Shaping a Helical Minibinder for a Trichoderma Ecp2 Domain Protein

An exposed isoleucine lay amid the strands and loops of the site on the target, an Ecp2 effector protein domain-containing protein from Trichoderma. Against it sat a 70-residue minibinder. Every complex described here was modeled, and every binding outcome was a prediction drawn from those models rather than a measurement.

Target sequence: MHYWPVIFSVIGMASVSQAAECYAQSGGSFCINYDTLRSHASDWCRQNYNTLNGNWNTLTDGGGNVARIGKIGNFENAQVCMDAYNNILGCHGHKNGGSWTANGVSLNINFCAW

Starting binder sequence: QKKEEEMSEDEMMKEMNEAMEEIKKKVKDPEKKEELYKQLNKIFHKFMKGDLKEAEEELEEFKKELEKLQ

That isoleucine, target I72, was touched by M16, N17 and M20 from the binder's first helix and by L40 and F44 from its second. The second helix ran across the target's strands, from binder Y37 at the N103 loop to binder K49 at W114. Each round made replacements in the working design, the best so far, and they were carried forward only if the prediction improved.

Round 1 made M20Y and M48Y, and the binder was predicted to bind far worse. In the first helix, M20 had rested on target I72, G104 and V105, while M48 in the second had lain against R68, I69 and N108. The variant could not be placed reliably. Rigid tyrosine rings may not have fitted where flexible methionines did, though neither replacement was tested alone.

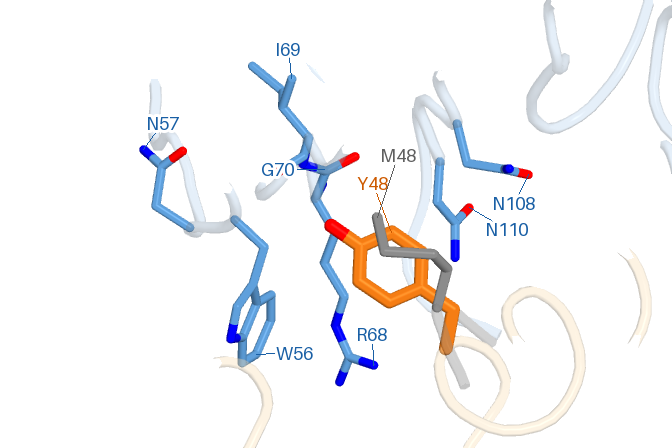
M48Y, overlaid on the earlier pose near target R68, I69 and N108, with the old side chain gray, the new one orange and target residues blue. Throughout, dashed lines are the polar contacts of just the one model drawn; some don't hold up in repeat predictions, and the text doesn't count them.

Following M20I and M48E in round 2, the target was predicted to be bound far less well than by the working design. Again no dependable binding arrangement emerged. Isoleucine kept binder position 20 hydrophobic but branched close to the backbone, and glutamate put a charge at 48. Despite the nearby positive charge of target R68, partly burying a carboxylate may have been costly.

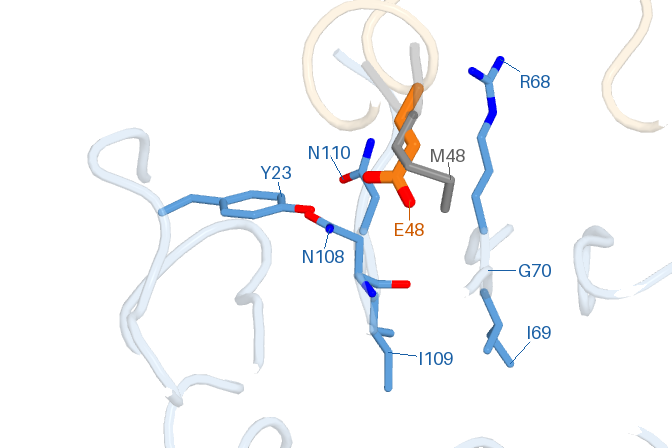
M48E, overlaid on the earlier pose near target R68, I69 and N110.

Edited by N17H, E21Q and F44Q in round 3, the binder was expected to bind much less strongly. Its N17 had hydrogen-bonded to the target backbone at L52 and G73, its F44 had covered the strand from G70 to I72, and its E21 had only grazed L52. The variant's placement was uncertain, but disturbing the two well-engaged positions seemed the likelier cause.

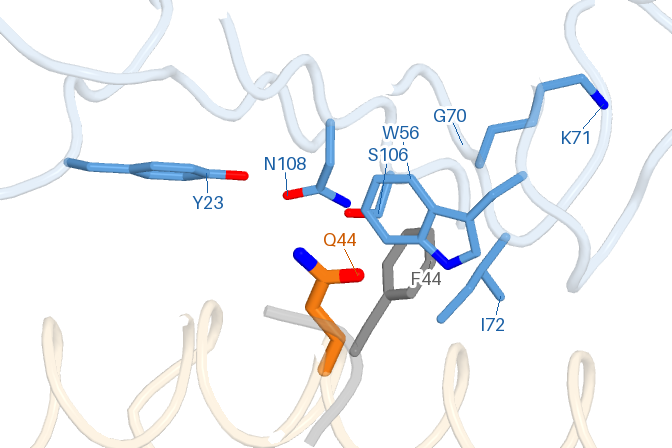
F44Q beside target G70, K71, I72 and N108.

Round 4 paired F44Q with H45F, and predicted binding was far worse. Binder Q44 formed hydrogen bonds to target S106, N108 and the backbone of G70, while F45 leaned on Y23 as histidine had. The new bonds apparently did not make up for the lost ring, whose flat face suited the open surface over a glycine. A cost from H45F could not be excluded.

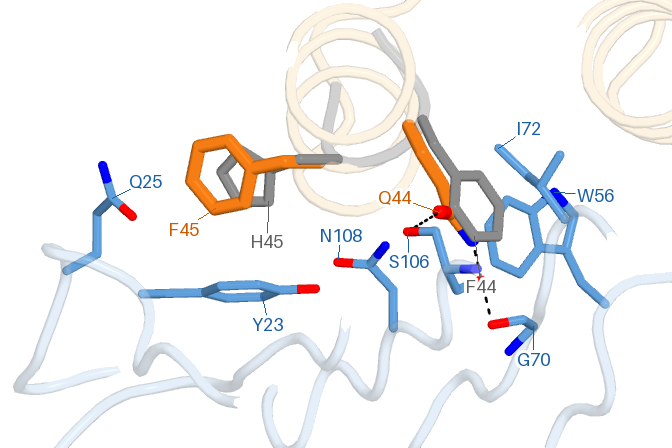
F44Q and H45F with target Y23, G70, S106 and N108.

After M16F, N17M and F44Y in round 5, the modeled hold on the target was far weaker. All three binder positions had touched target I72, and the variant found no trustworthy placement. Extra bulk at 16 and 44 may have crowded the isoleucine, and methionine could not reproduce the hydrogen bonding of the N17 amide.

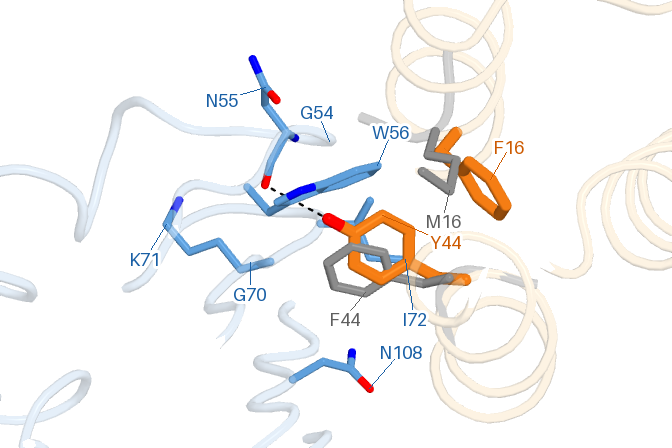
F44Y and M16F near target W56, G70 and I72.

With M13Y, E34Q and H45R in round 6, the binder was predicted to bind more strongly, and this became the working design. In the first helix, M13 had touched target W56. Tyrosine instead lay against L52, G54, N55 and I72 and hydrogen-bonded to the backbone of G54 and K71, its ring and hydroxyl bridging a loop and a strand.

In the second helix, binder Q34 reached the backbone of target T101, where glutamate had made no lasting contact, and R45 kept the Y23 contact while bonding to Q25. Binder Y37 also gained a bond to the backbone of target G104. The tyrosine offered the most extensive new contacts, but the credit belonged to the replacements together.

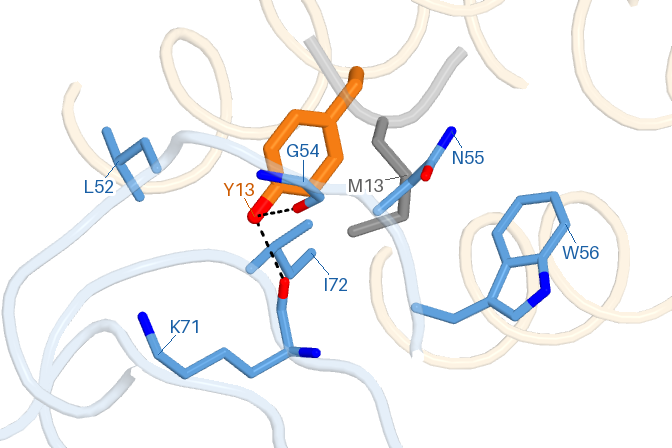
M13Y among target L52, G54, N55, W56, K71 and I72.

When N17I and M48L were made in round 7, the binder was computed to bind far worse. Its I17 lost target I72 and the backbone bond to G73. Its M48 had by then spanned target W56, R68, I69, G70 and N108, whereas leucine reached only W56 and N108. This suggested that hydrophobicity could not stand in for an amide at 17, for length at 48, or for both.

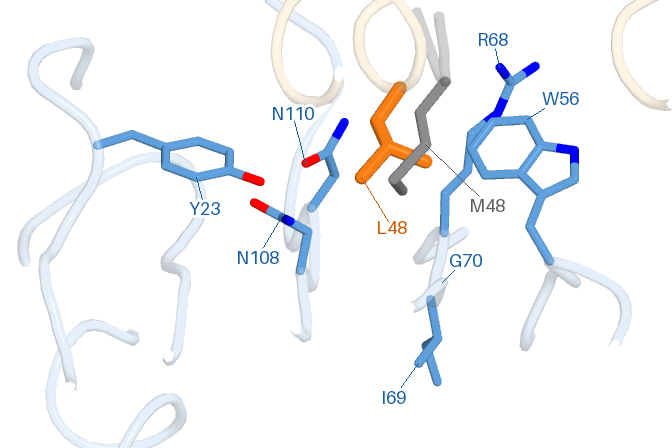
M48L with target W56, R68, I69, G70 and N108.

Following M20L, E31L and L40F in round 8, the target was predicted to be bound far less well. Binder L20 kept methionine's partners, position 31 stayed off the interface, and F40 added target S106 to its I72 contact. Meanwhile binder Y13 lost its packing against target G54 and N55, and binder N17 lost L52. The reshaped side chains around I72 may have nudged the first helix off that loop.

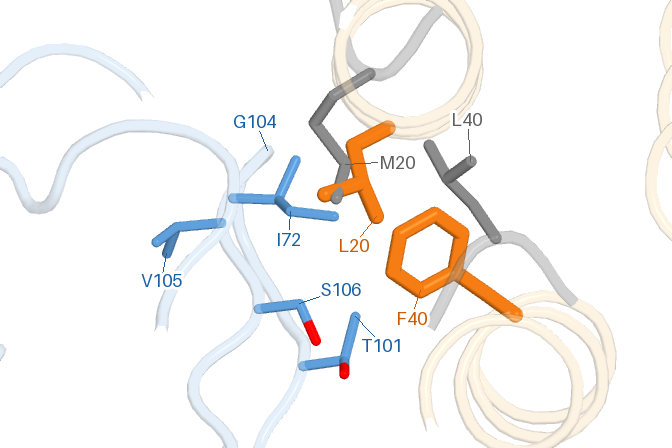
M20L and L40F near target I72, G104, V105 and S106.

Carrying K38L and F47Y in round 9, the binder was expected to bind more strongly, and both second-helix replacements joined the working design. Binder L38 gave up lysine's bond to the backbone of target Q18 but stayed against T101, whose methyl group suits a nonpolar neighbor. Binder Y47 kept phenylalanine's contact with target N55, added a hydrogen bond to it and reached W56. The backbone of binder M48 also regained a bond to target R68. Either replacement could have supplied the gain.

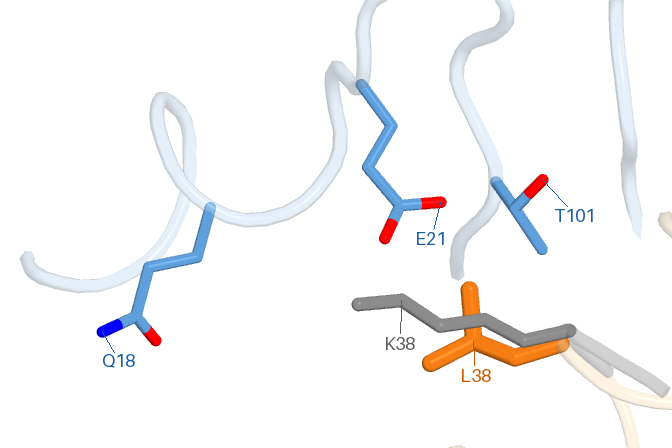
K38L beside target Q18, E21 and T101.

Round 10 made Y47R and K49S, and predicted binding was worse. Binder R47 still hydrogen-bonded to target N55 but no longer lay against N55 and W56, and S49 fell short of W114. Binder Y13 also lost its bond to target G54. Keeping the polar link at 47 was apparently not enough once the packing around it had gone.

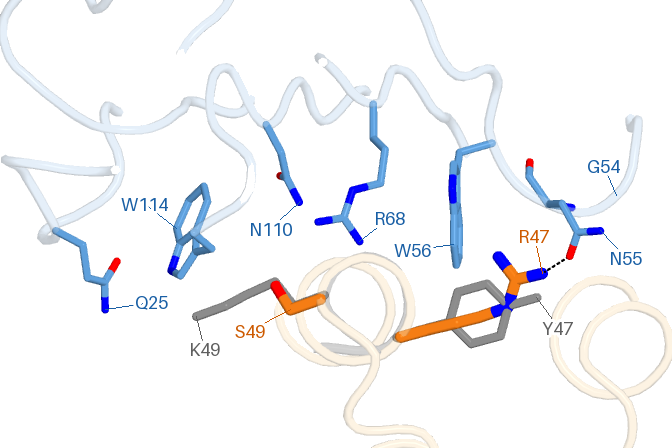
Y47R and K49S with target N55, W56 and W114.

After E18R, Y37Q and N41G in round 11, the target was predicted to be bound about as well as by the working design. Binder position 18 made no lasting contact in either form. Binder Q37 lost the ring's packing along target A102 to G104 but kept the G104 backbone bond, and G41 surrendered asparagine's bonds to S99, S106 and N108. The contacts did not explain why such losses cost so little.

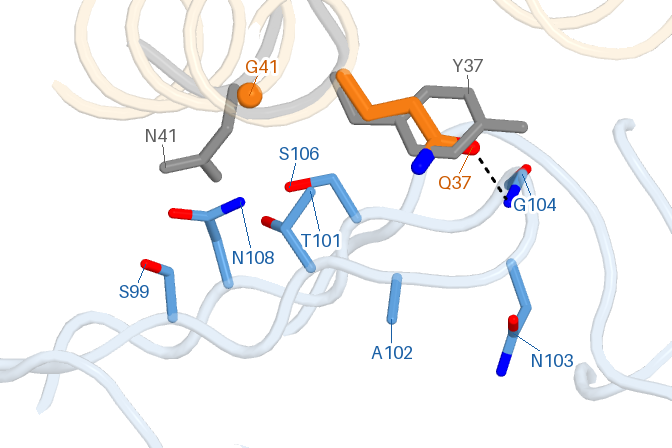
Y37Q and N41G near target S99, N103, G104, S106 and N108.

Edited by Y37E and K49A in round 12, the binder was computed to bind about as strongly, so the working design stood. Its E37, like glutamine before it, preserved the bond to the backbone of target G104, while A49 let go of W114. Neither the ring at 37 nor the long chain at 49 appeared essential.

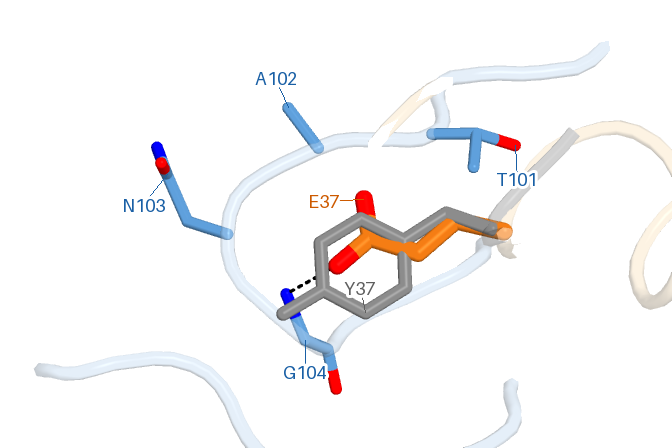
Y37E beside target T101, A102, N103 and G104.

Round 13 made Q1S, K14Q and K49A, and the binder was predicted to bind about equally well. Its positions 1, at the chain's start, and 14, in the first helix, had no steady partners before or after. The target W114 contact again vanished without evident cost, which made Y47R the likelier source of the decline in round 10.

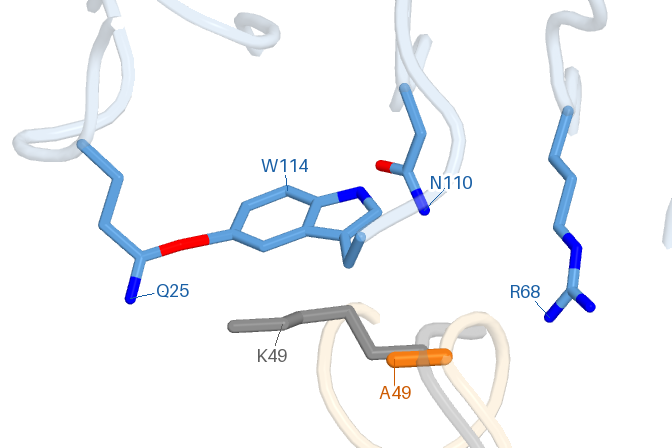
K49A with target R68, N110 and W114.

Following Y13L, F44E and R45S in round 14, the modeled hold on the target was far weaker. No reliable complex was obtained. Leucine lacked the hydroxyl of binder Y13, serine offered target Y23 less surface than arginine, and glutamate put a charge where a ring had covered target G70 to I72. Removing both aromatic side chains plausibly did most of the harm.

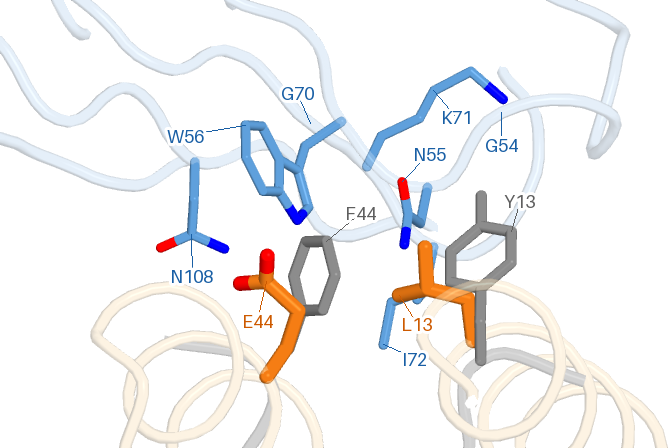
F44E and Y13L, overlaid on the earlier pose near target G54, G70, K71 and I72.

With Y13H and L40V in round 15, the binder was expected to bind much less strongly. Its H13 still bonded to the target backbone at G54 and K71, and added a bond at L52, but no longer packed against L52 or N55. The shorter V40 lost target I72, as did binder N17. Thinner packing seemed to outweigh the preserved hydrogen bonds.

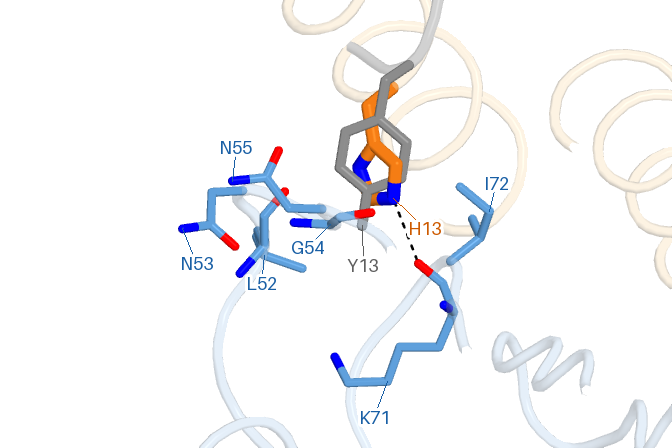
Y13H among target L52, G54, N55, K71 and I72.

When Y13T and N17T were made in round 16, predicted binding was far worse. Binder T13 touched only target N53 and G54, without tyrosine's backbone bonds. Binder T17 kept the bond to target G73, but neither threonine reached I72, and binder Y47 came away from target N55. The small, branched side chains were probably too short to tie loop and strand together.

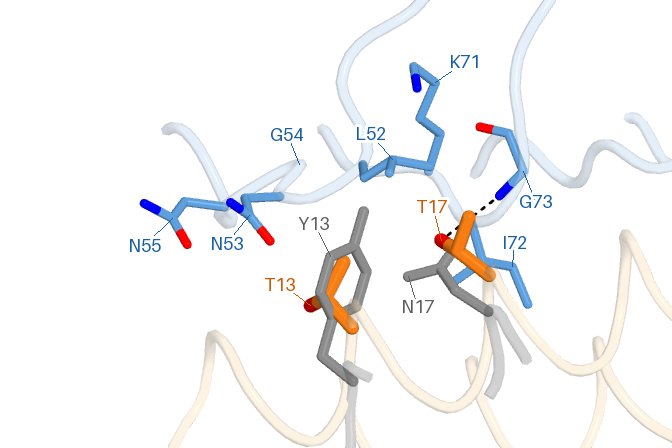
Y13T and N17T with target N53, G54, I72 and G73.

After Y13E, M20V and F44M in round 17, the target was computed to be bound far less well. Binder E13 bonded to the target loop at G54 and N55 but left K71 and I72, and V20 held I72 while losing G104 and V105. Binder M44 retained all of phenylalanine's partners, so the contacts pointed more toward 13 and 20, though methionine may have filled the space less snugly.

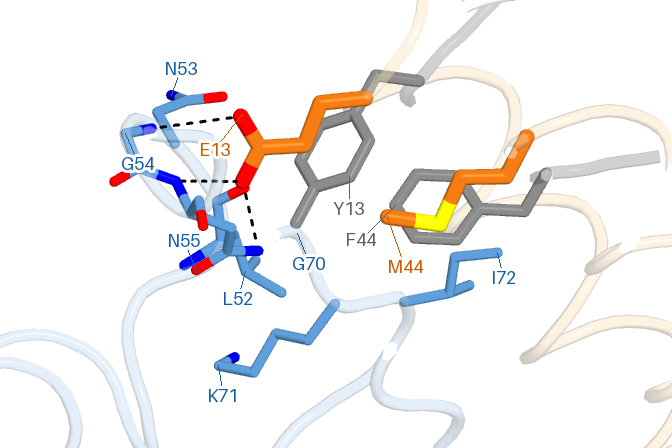
Y13E and F44M near target G54, N55, G70, K71 and I72.

Edited by N17W and Y47L in round 18, the binder was predicted to bind much less strongly. Its W17 spread over target T51, L52, I72, G73 and N74 but made no bond to the G73 backbone. Its L47 kept target W56 and lost N55. Wider contact apparently did not repay the loss of well-placed polar groups.

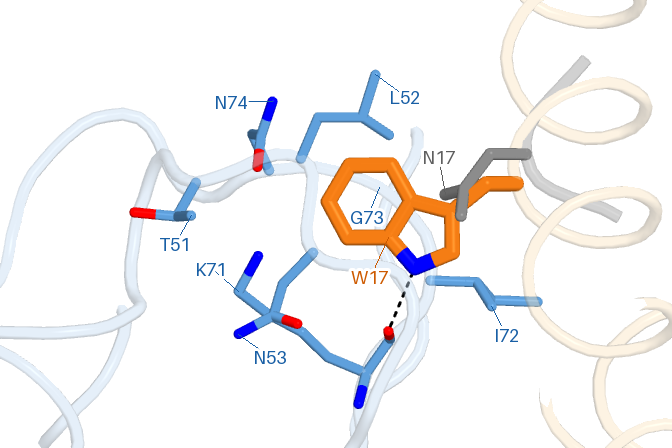
N17W beside target T51, L52, I72, G73 and N74.

Round 19 made E9D and M48E, and the binder was expected to bind far worse. The variant had no dependable placement. In the first helix, binder E9 had only brushed target N55, whereas M48 had been seated among W56, R68, I69, G70 and N108. Glutamate at 48, shared with round 2, was therefore the stronger suspect.

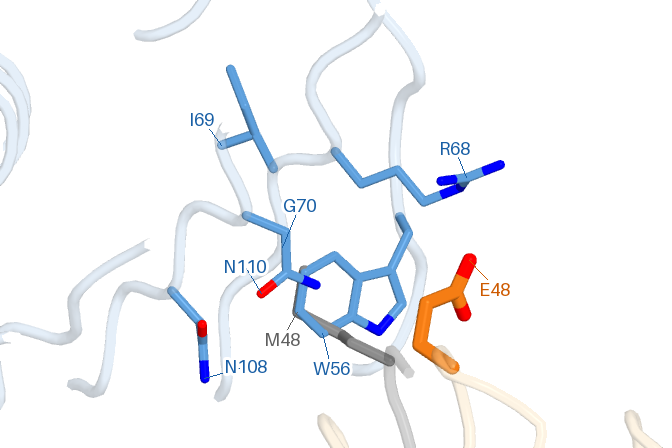
M48E with target W56, R68, I69, G70 and N108.

The best design overall was the working design from round 9, carrying M13Y, E34Q, K38L, H45R and F47Y. It was predicted to bind far better than the starting binder, and its interface was modeled with confidence.

Final binder sequence: QKKEEEMSEDEMYKEMNEAMEEIKKKVKDPEKKQELYLQLNKIFRKYMKGDLKEAEEELEEFKKELEKLQ

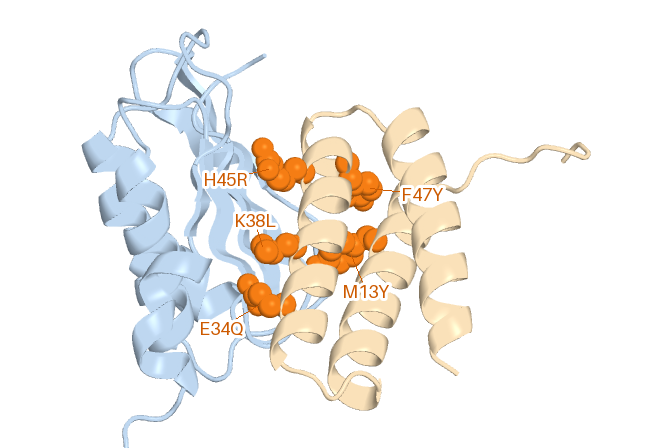
The whole final complex, with the target pale blue, the binder pale orange and side chains that differ from the start as orange spheres.

The predictions favored a binder that enclosed target I72 with M16, M20, L40 and F44 and laid a long, flexible, uncharged M48 along the strand from R68 to G70. Around that core they favored side chains that both packed and hydrogen-bonded: Y13 to the target backbone at G54 and K71, N17 to the backbone at G73, and Y47 to N55. Binder Q34 and L38 at target T101, and R45 at target Y23, accompanied the gains, although their separate contributions were unresolved. Binder positions 37, 41 and 49 were more forgiving, with every residue tried at 37 keeping its bond to target G104.

The predictions went against variants with glutamate, leucine or tyrosine at binder position 48, polar side chains at 44, smaller substitutes for Y13, nonaromatic residues at 47, or any of the replacements tried at 17, 20 and 40. Because replacements always came in groups, these preferences were inferences. Taken together, they favored hydrogen bonds that were added to close packing over those gained at its expense.